Mutations in a nanobody against a Clostridium chagasin domain protein

The starting design was a 121-residue nanobody modelled against a proteinase inhibitor I42 chagasin domain-containing protein from Clostridium, possibly just one domain of it.

Target: MANSLITPESITVEASKNFCVKIHSVSEGSTGYHWELVWNLPDNIQFISKQWIPDSDAIGSPGTALFKFKALYPETASYKLVFVQVAPDSTIADSLAVSVLVIPEIANC

Starting nanobody: QVQLVESGGGLVQPGGSLRLSCAASGITISHFDVGWYRQAPGKQRELVARSTFDGPTTYADSVKGRFTISRDNDKSTVYLQMNSLKPEDTAVYYCNIEFSKIISLPSVESWGQGTQVTVSS

This is the structural model for those sequences.
């Protein structure tokens, strides 16, 4: 299965802001494969939602698994978010990681 | 299904060496921490060594300098090289993926049968 992380493998985000992780993938509805967040989040990152955004209206269209998060407060170390692609036979077909560093909210001048 | 199978145990003399293998099927271990544990009769299971995917390797104090954990992500396999073995290392050794909560796969943290290591003269 051809999959790719659209979001950079390492990102820096501001506290108090939302951010997304985007994974381009085969159709979840048509294939039975789905991307899933490994549930091991640090205290300063909150999961909001996952949505599927197809590339087109065609049945079986590939698309983007979009995971939305809120960064709560800054930390000095980055954290790696891990995502797995789960197959219909309950195996893990693929995995991806995104390193996230949460920095203080930048004040506008 | 995700499965972990331990092998490489056996009977050795004190001072001997063994290399344990933990083969994972149904998972690529690239982004997971994998630990070796051991359980002696009448004792609780204890962590021996941890191979992290993104951080430092850790060891129990009782095995530091004698045991070395390594991994081969391409083969989804983790190894434990055990040197200078002592009678107190006698146990069943297990591997496990240590932290994953994958909501659609509630049995990811299941334990295998393990592999027996016996150190006796």
């Amino acid at each position: 299965m051809a999959n790719s992380l659209i979001t950079p493998e390492s990102i820096t985000v501001e506290a108090s802001k939302n951010f997304c992780v985007k994974i381009h993938s085969v159709s979840e509805g048509s294939t039975g494969y789905h991307w899933e967040l490994v549930w091991n989040l640090p205290d300063n990152i909150q999961f909001i939602s996952k949505q599927w955004i197809p590339d087109s209206d065609a049945i079986g269209s590939p698309g983007t698994a979009l995971f939305k998060f809120k960064a709560l407060y800054p930390e000095t170390a980055s954290y790696k978010l891990v995502f797995v692609q789960v197959a219909p036979d309950s195996t893990i077909a693929d995995s991806l990681a995104v390193s996230v560093l949460v920095i203080p909210e930048i004040a506008n001048c | 299904q995700v499965q972990l199978v331990e092998s490489g145990g056996g009977l050795v003399q004190p001072g001997g060496s063994l290399r344990l293998s933990c083969a994972a099927s149904g998972i690529t271990i690239s982004h997971f921490d994998v630990g070796w544990y051991r359980q002696a009769p009448g004792k609780q299971r204890e962590l021996v060594a941890r191979s992290t995917f993104d951080g430092p390797t850790t060891y129990a104090d009782s095995v530091k300098g004698r045991f070395t954990i390594s991994r081969d992500n391409d083969k989804s396999t983790v190894y434990l090289q055990m040197n200078s073995l002592k009678p107190e290392d006698t146990a069943v050794y297990y591997c496990n993926i240590e932290f994953s909560k994958i909501i659609s796969l509630p049995s990811v943290e299941s334990w295998g049968q393990g592999t027996q290591v016996t150190v006796s003269s």

Numbering is sequential along each chain, with no antibody scheme. All structures and binding outcomes here are in silico predictions, not measurements.

In CDR1, His31 lay against target Val82, Ser95, Leu96 and Ala97, and Phe32 against target Val84. CDR2 rested on target Lys80 and Val82. CDR3 hydrogen-bonded to target His34, Glu36 and Trp39, and placed Leu105 on target Val86, Ser90 and Ile92. This was the first template, the running best against which new designs were compared.

Design 1, p.Phe32Tyr with p.Ile102Phe, ranked worse. Both original side chains had packed on target Val84, with Ile102 also reaching target Glu36. The variant had no reliable pose, so crowding by the added hydroxyl or ring was only a possible explanation.

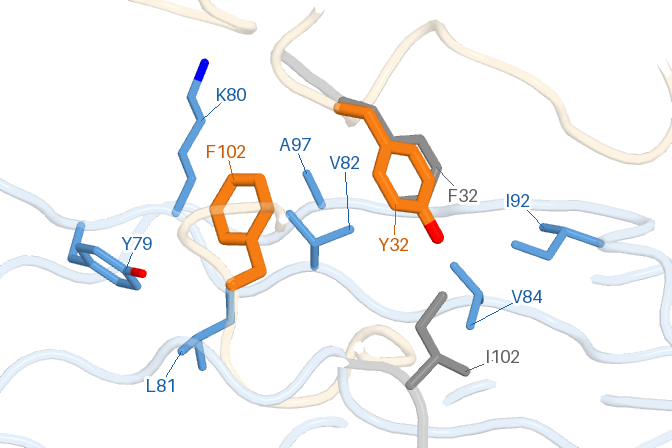
p.Ile102Phe and p.Phe32Tyr overlaid on the template pose near target Val82, Val84 and Ile92, with old side chains gray, new ones orange and target residues blue. Throughout, dashed lines are the polar contacts of just the one model drawn; the text counts only contacts that most of the models share.

Design 2 combined p.Gly26Lys and p.Asp54Glu and was less likely to bind, by the model. Gly26 in CDR1 had shared a backbone hydrogen bond with target Ile92, and Asp54 in CDR2 had rested on target Lys80. Glutamate kept the charge but lengthened the side chain. No dependable placement emerged to show which mutation mattered.

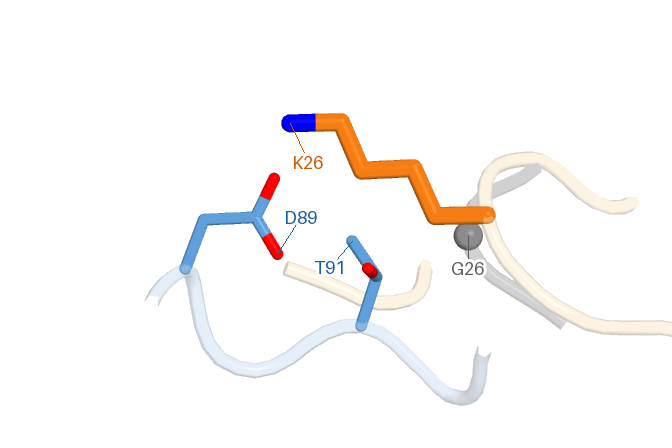
p.Gly26Lys overlaid on the template pose near target Asp89 and Thr91.

The pairing of p.Asp54Tyr and p.Ile102Leu in design 3 was predicted to be deleterious, and its pose was uncertain. Tyrosine removed a negative charge beside target Lys80. Leucine kept the hydrophobicity that had met target Val84 but branched differently, which may matter in a close fit.

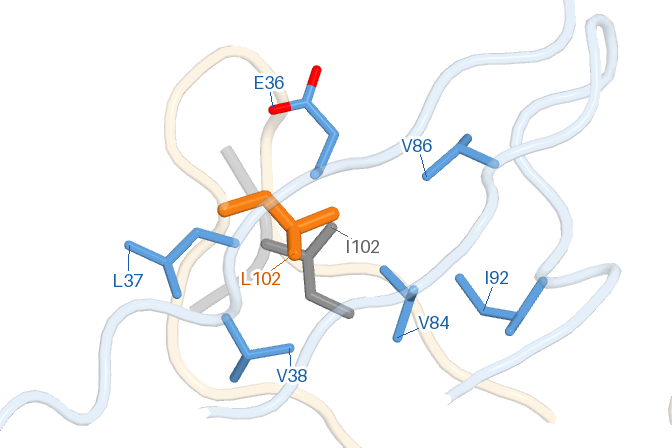
p.Ile102Leu with target Glu36, Val38 and Val84.

With p.Phe32Val and p.Phe53Pro, design 4 ranked below the template and could not be placed confidently. The lost rings had covered target Val84 and target Lys80 and Val82, respectively. Smaller residues probably buried less of this surface, and proline may also have strained CDR2.

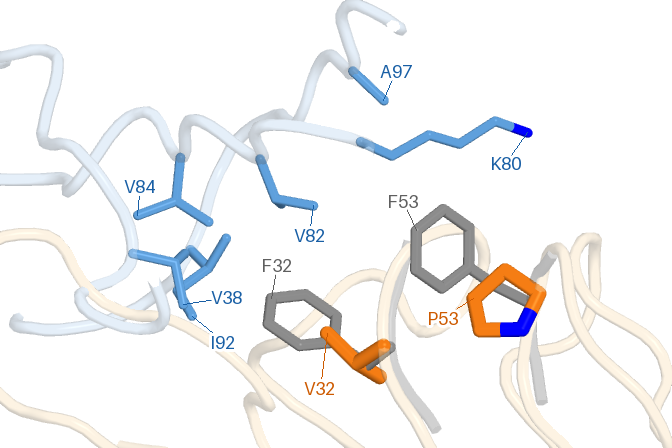
p.Phe32Val and p.Phe53Pro overlaid on the template pose near target Lys80, Val82 and Val84.

Design 5 carried p.Gly26Pro and p.Phe32Tyr, a deleterious pair in the prediction. Proline restricts the backbone and lacks an amide hydrogen, potentially disturbing the bond to target Ile92. Tyrosine again brought a polar group toward target Val84. An unreliable pose left both ideas unconfirmed.

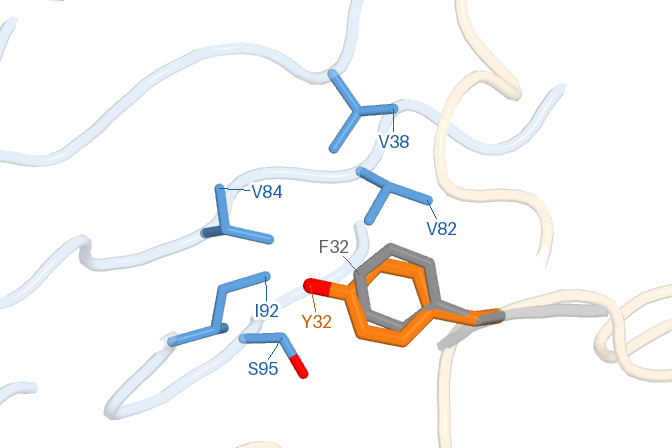
p.Phe32Tyr overlaid on the template pose near target Val38, Val84 and Ile92.

For design 6, p.Gly26Lys with p.Ser104Leu, the model judged binding less likely and found no convincing pose. Besides altering the glycine beside target Ile92, the pair removed a CDR3 hydroxyl that had hydrogen-bonded to target His34 and Glu36. A leucine side chain cannot make such bonds.

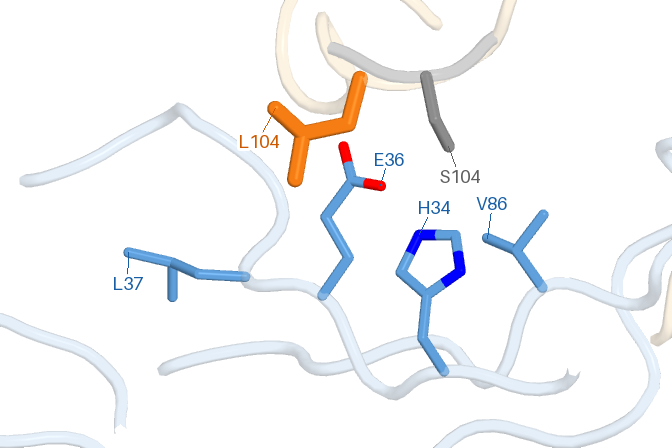
p.Ser104Leu overlaid on the template pose near target His34 and Glu36.

Design 7 introduced p.Phe32Gln and p.Asp54Gly and ranked worse, without a settled pose. A polar amide replaced the ring on target Val84, and glycine left no side chain to meet target Lys80. Either loss could have contributed.

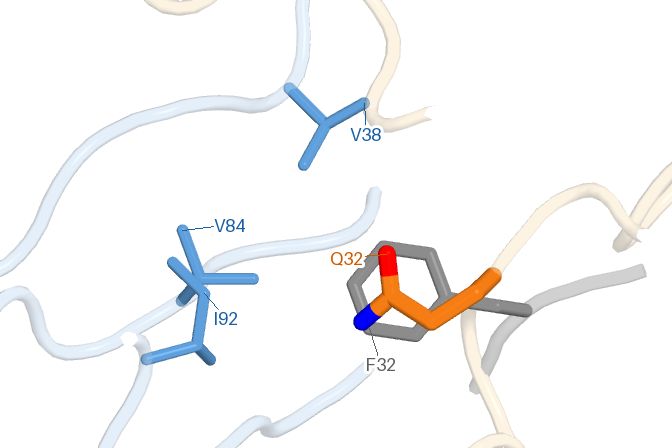
p.Phe32Gln with target Val38, Val84 and Ile92.

In design 8, p.Gly26Ala and p.Asp54Leu were together predicted to be deleterious. Even alanine limits the backbone shapes open to glycine, which may have mattered beside target Ile92, while leucine offered target Lys80 no polar partner. The placement was again doubtful, and the starting design remained the template.

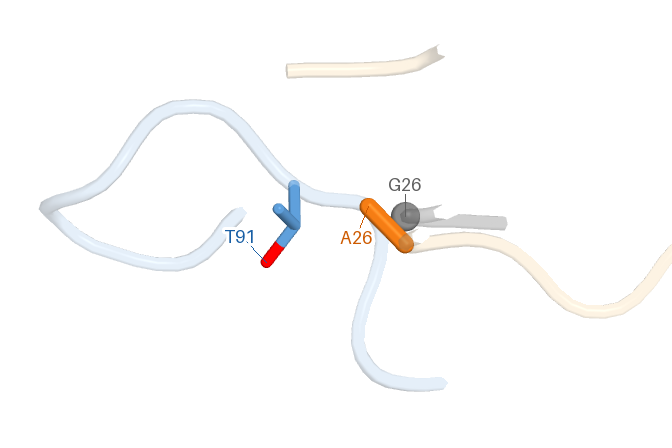
p.Gly26Ala overlaid on the template pose near target Thr91.

Design 9 paired p.Phe99Trp with p.Ser100Trp and ranked better. Neither original CDR3 residue had held a steady contact. Now Trp100 packed on target Ile92 and Trp99 grazed target Asn40. Covering more hydrophobic surface plausibly helped, although the mutations were never separated. Both were carried forward in the new template.

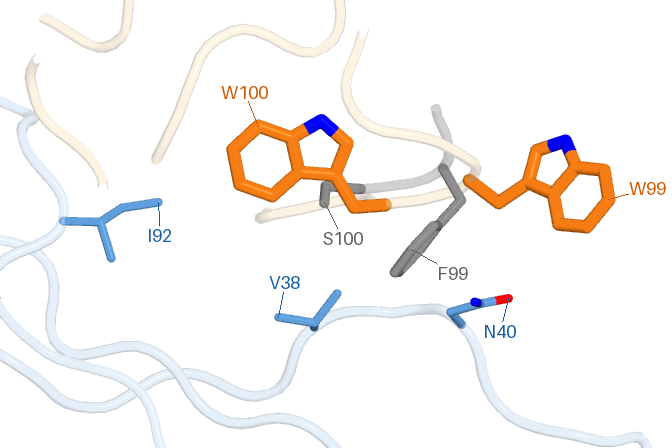
p.Phe99Trp and p.Ser100Trp with target Val38, Asn40 and Ile92.

Design 10, p.Gly26Thr with p.Ile103Phe, was far less likely to bind, by the model. In the template, Gly26 still bonded to target Ile92, while Ile103 packed on target Trp39 and bonded through its backbone to target Glu36. The bulkier residues may have displaced these backbone contacts, but no trustworthy pose was available.

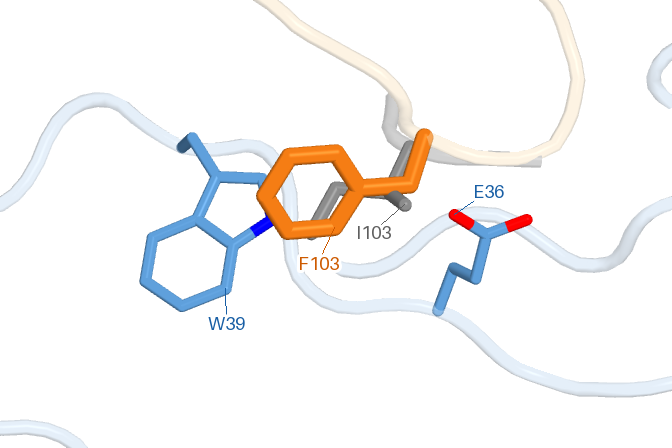
p.Ile103Phe with target Glu36 and Trp39.

Adding p.Gly26Leu and p.Ile102Phe in design 11 was predicted to be strongly deleterious and left the pose unresolved. The glycine next to target Ile92 again gained a side chain. Ile102 had nestled among target Glu36, Val38 and Val84, a space that may not accommodate a ring.

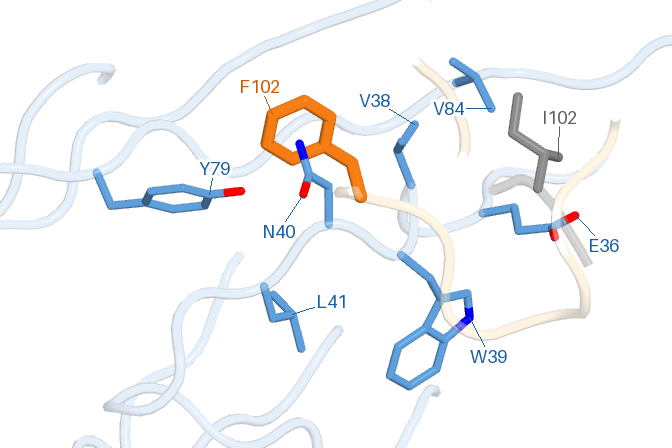
p.Ile102Phe overlaid on the template pose near target Glu36, Val38 and Val84.

Design 12 brought p.Asp54Asn and p.Gly55Glu, which were predicted to be beneficial. Asp54 had formed a salt bridge with target Lys80. Asn54 instead hydrogen-bonded to the backbone of target Asn40 and Lys80 and packed on target Tyr79. Its amide can donate hydrogen bonds at nearly the size of aspartate, which may explain its fit. Glu55, like the glycine, made no steady contact, but a contribution could not be excluded.

Elsewhere, Ser30 gained a backbone hydrogen bond to target Lys80, and Phe32 reached target Ile92 and Ser95. Gln1 lost its backbone bond to target Asp89, and Gly26 and Ile27 lost their contacts with target Ile92. This design became the template.

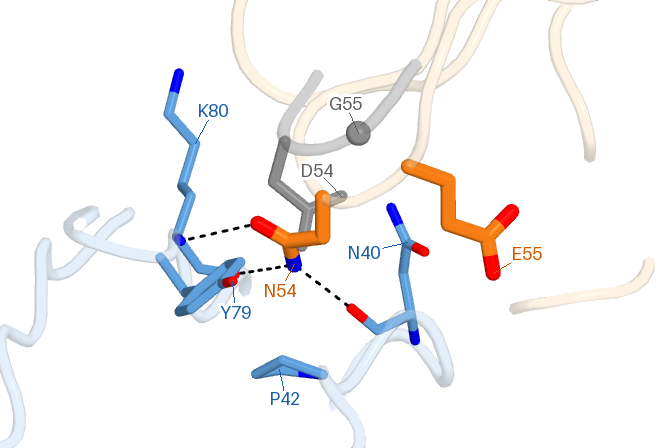
p.Asp54Asn and p.Gly55Glu with target Asn40, Tyr79 and Lys80, the old binder overlaid on the new pose.

With p.Ile102Asn and p.Pro106Ala, design 13 ranked much worse and lacked a credible pose. Pro106 had only brushed target Ser90, whereas Ile102 had packed on target Glu36, Val38 and Val84. Putting a polar amide against the valines seemed the likelier cost.

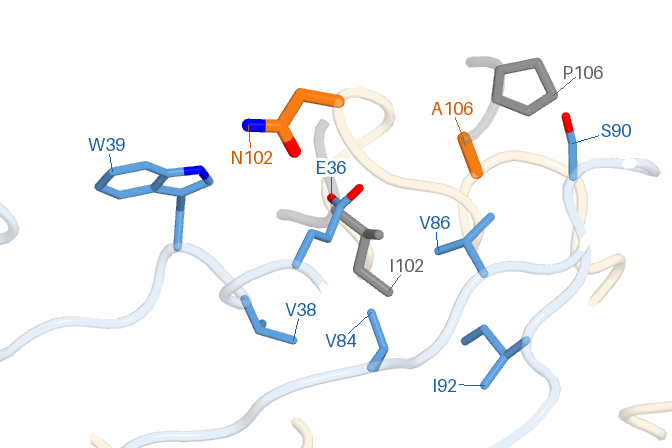
p.Ile102Asn and p.Pro106Ala overlaid on the template pose near target Val38, Val84 and Ser90.

Design 14, p.Ser104Tyr with p.Pro106Phe, was strongly deleterious in the prediction, and its placement was unclear. Tyrosine kept a hydroxyl but held it much farther out, probably too far to reproduce the serine's bonds to target His34 and Glu36. Phenylalanine added bulk near target Ser90.

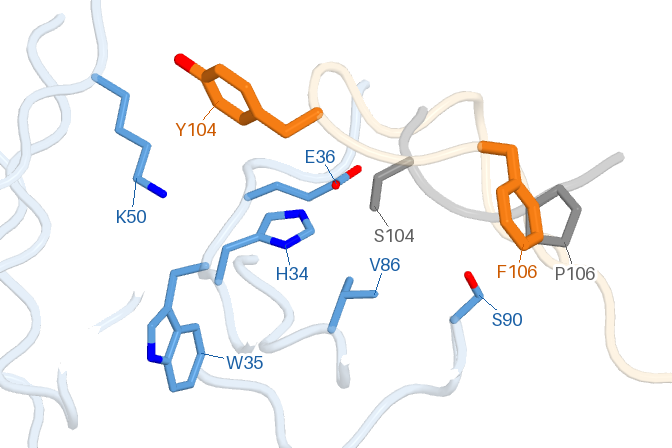
p.Ser104Tyr and p.Pro106Phe overlaid on the template pose near target His34, Glu36 and Ser90.

Design 15 combined p.Asp33Thr and p.Ser104Ala and was much less likely to bind, by the model, with no firm pose. Asp33 in CDR1 had hydrogen-bonded to target Asn40. Alanine removed the hydroxyl serving target His34 and Glu36 without adding bulk, suggesting that lost polar contacts were involved.

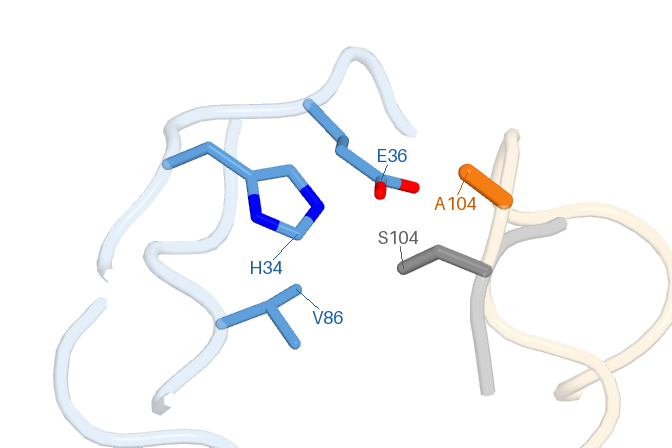
p.Ser104Ala with target His34, Glu36 and Val86.

Design 16, p.Pro106Lys with p.Val108Ala, ranked better and was kept. Lys106 lost the proline's light touch on target Ser90 and made no steady contact. Ala108 just reached that serine, where valine had held no lasting contact. Val2 and Ile27 now packed on target Ile92, while Ser104 lost its bond to target His34. The mutated residues' own contacts did not explain the gain, which may reflect a small repositioning of the nanobody.

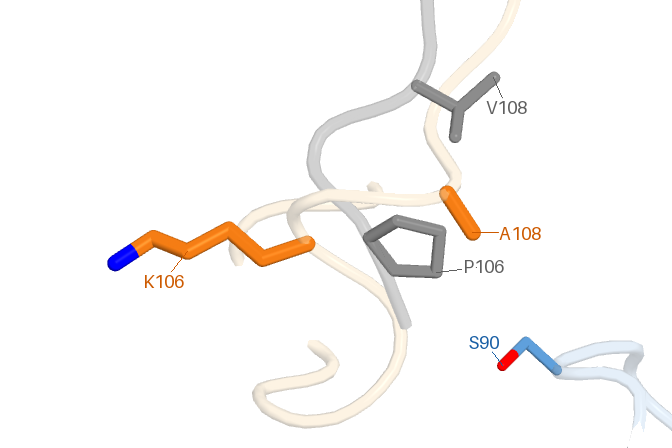
p.Pro106Lys and p.Val108Ala with target Ser90.

The best overall was design 16, carrying p.Asp54Asn, p.Gly55Glu, p.Phe99Trp, p.Ser100Trp, p.Pro106Lys and p.Val108Ala. It ranked far better than the start, with a moderately confident predicted interface. In this pose Trp99 packed on target Ile92, and Trp100 no longer held a steady contact.

Final nanobody: QVQLVESGGGLVQPGGSLRLSCAASGITISHFDVGWYRQAPGKQRELVARSTFNEPTTYADSVKGRFTISRDNDKSTVYLQMNSLKPEDTAVYYCNIEWWKIISLKSAESWGQGTQVTVSS

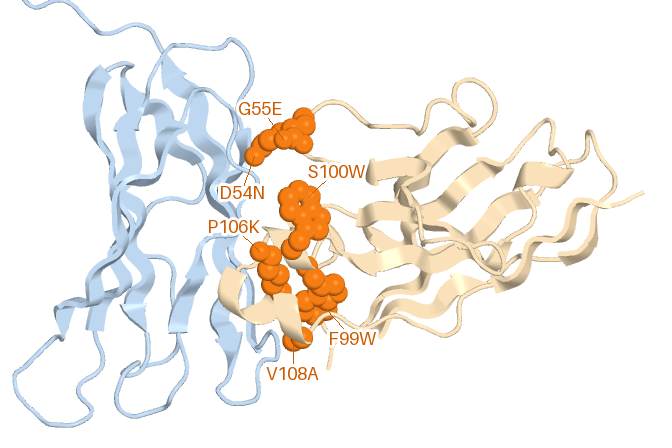
The whole final complex, target pale blue and nanobody pale orange, with side chains that differ from the start as orange spheres.

The predictions favor a binder that covers this target's hydrophobic surface and hydrogen-bonds along its edges. Target Val38, Val84, Val86 and Ile92 suited nonpolar partners: Phe32, Ile102 and Leu105, with Val2, Ile27 and a CDR3 tryptophan around target Ile92. His31 covered target Val82 and Ser95 through Ala97. Target Glu36 and Trp39 took backbone bonds from Lys101, Ile103 and Ser104, and the small hydroxyl of Ser104 also suited target Glu36. Near target Tyr79 and Lys80, the favored arrangement was Phe53 followed by a compact amide at nanobody position 54.

The predictions argue against replacing the nanobody's Phe32, Ile102 or Ser104, even with similar residues, and against glutamate, tyrosine, glycine or leucine at its position 54. Every design that replaced Gly26 also ranked worse, although its bond to target Ile92 was later lost. Since all mutations came in pairs, these preferences remain inferences. The favored changes fell mostly at nanobody positions that had made little contact, leaving the hydrophobic anchors in place.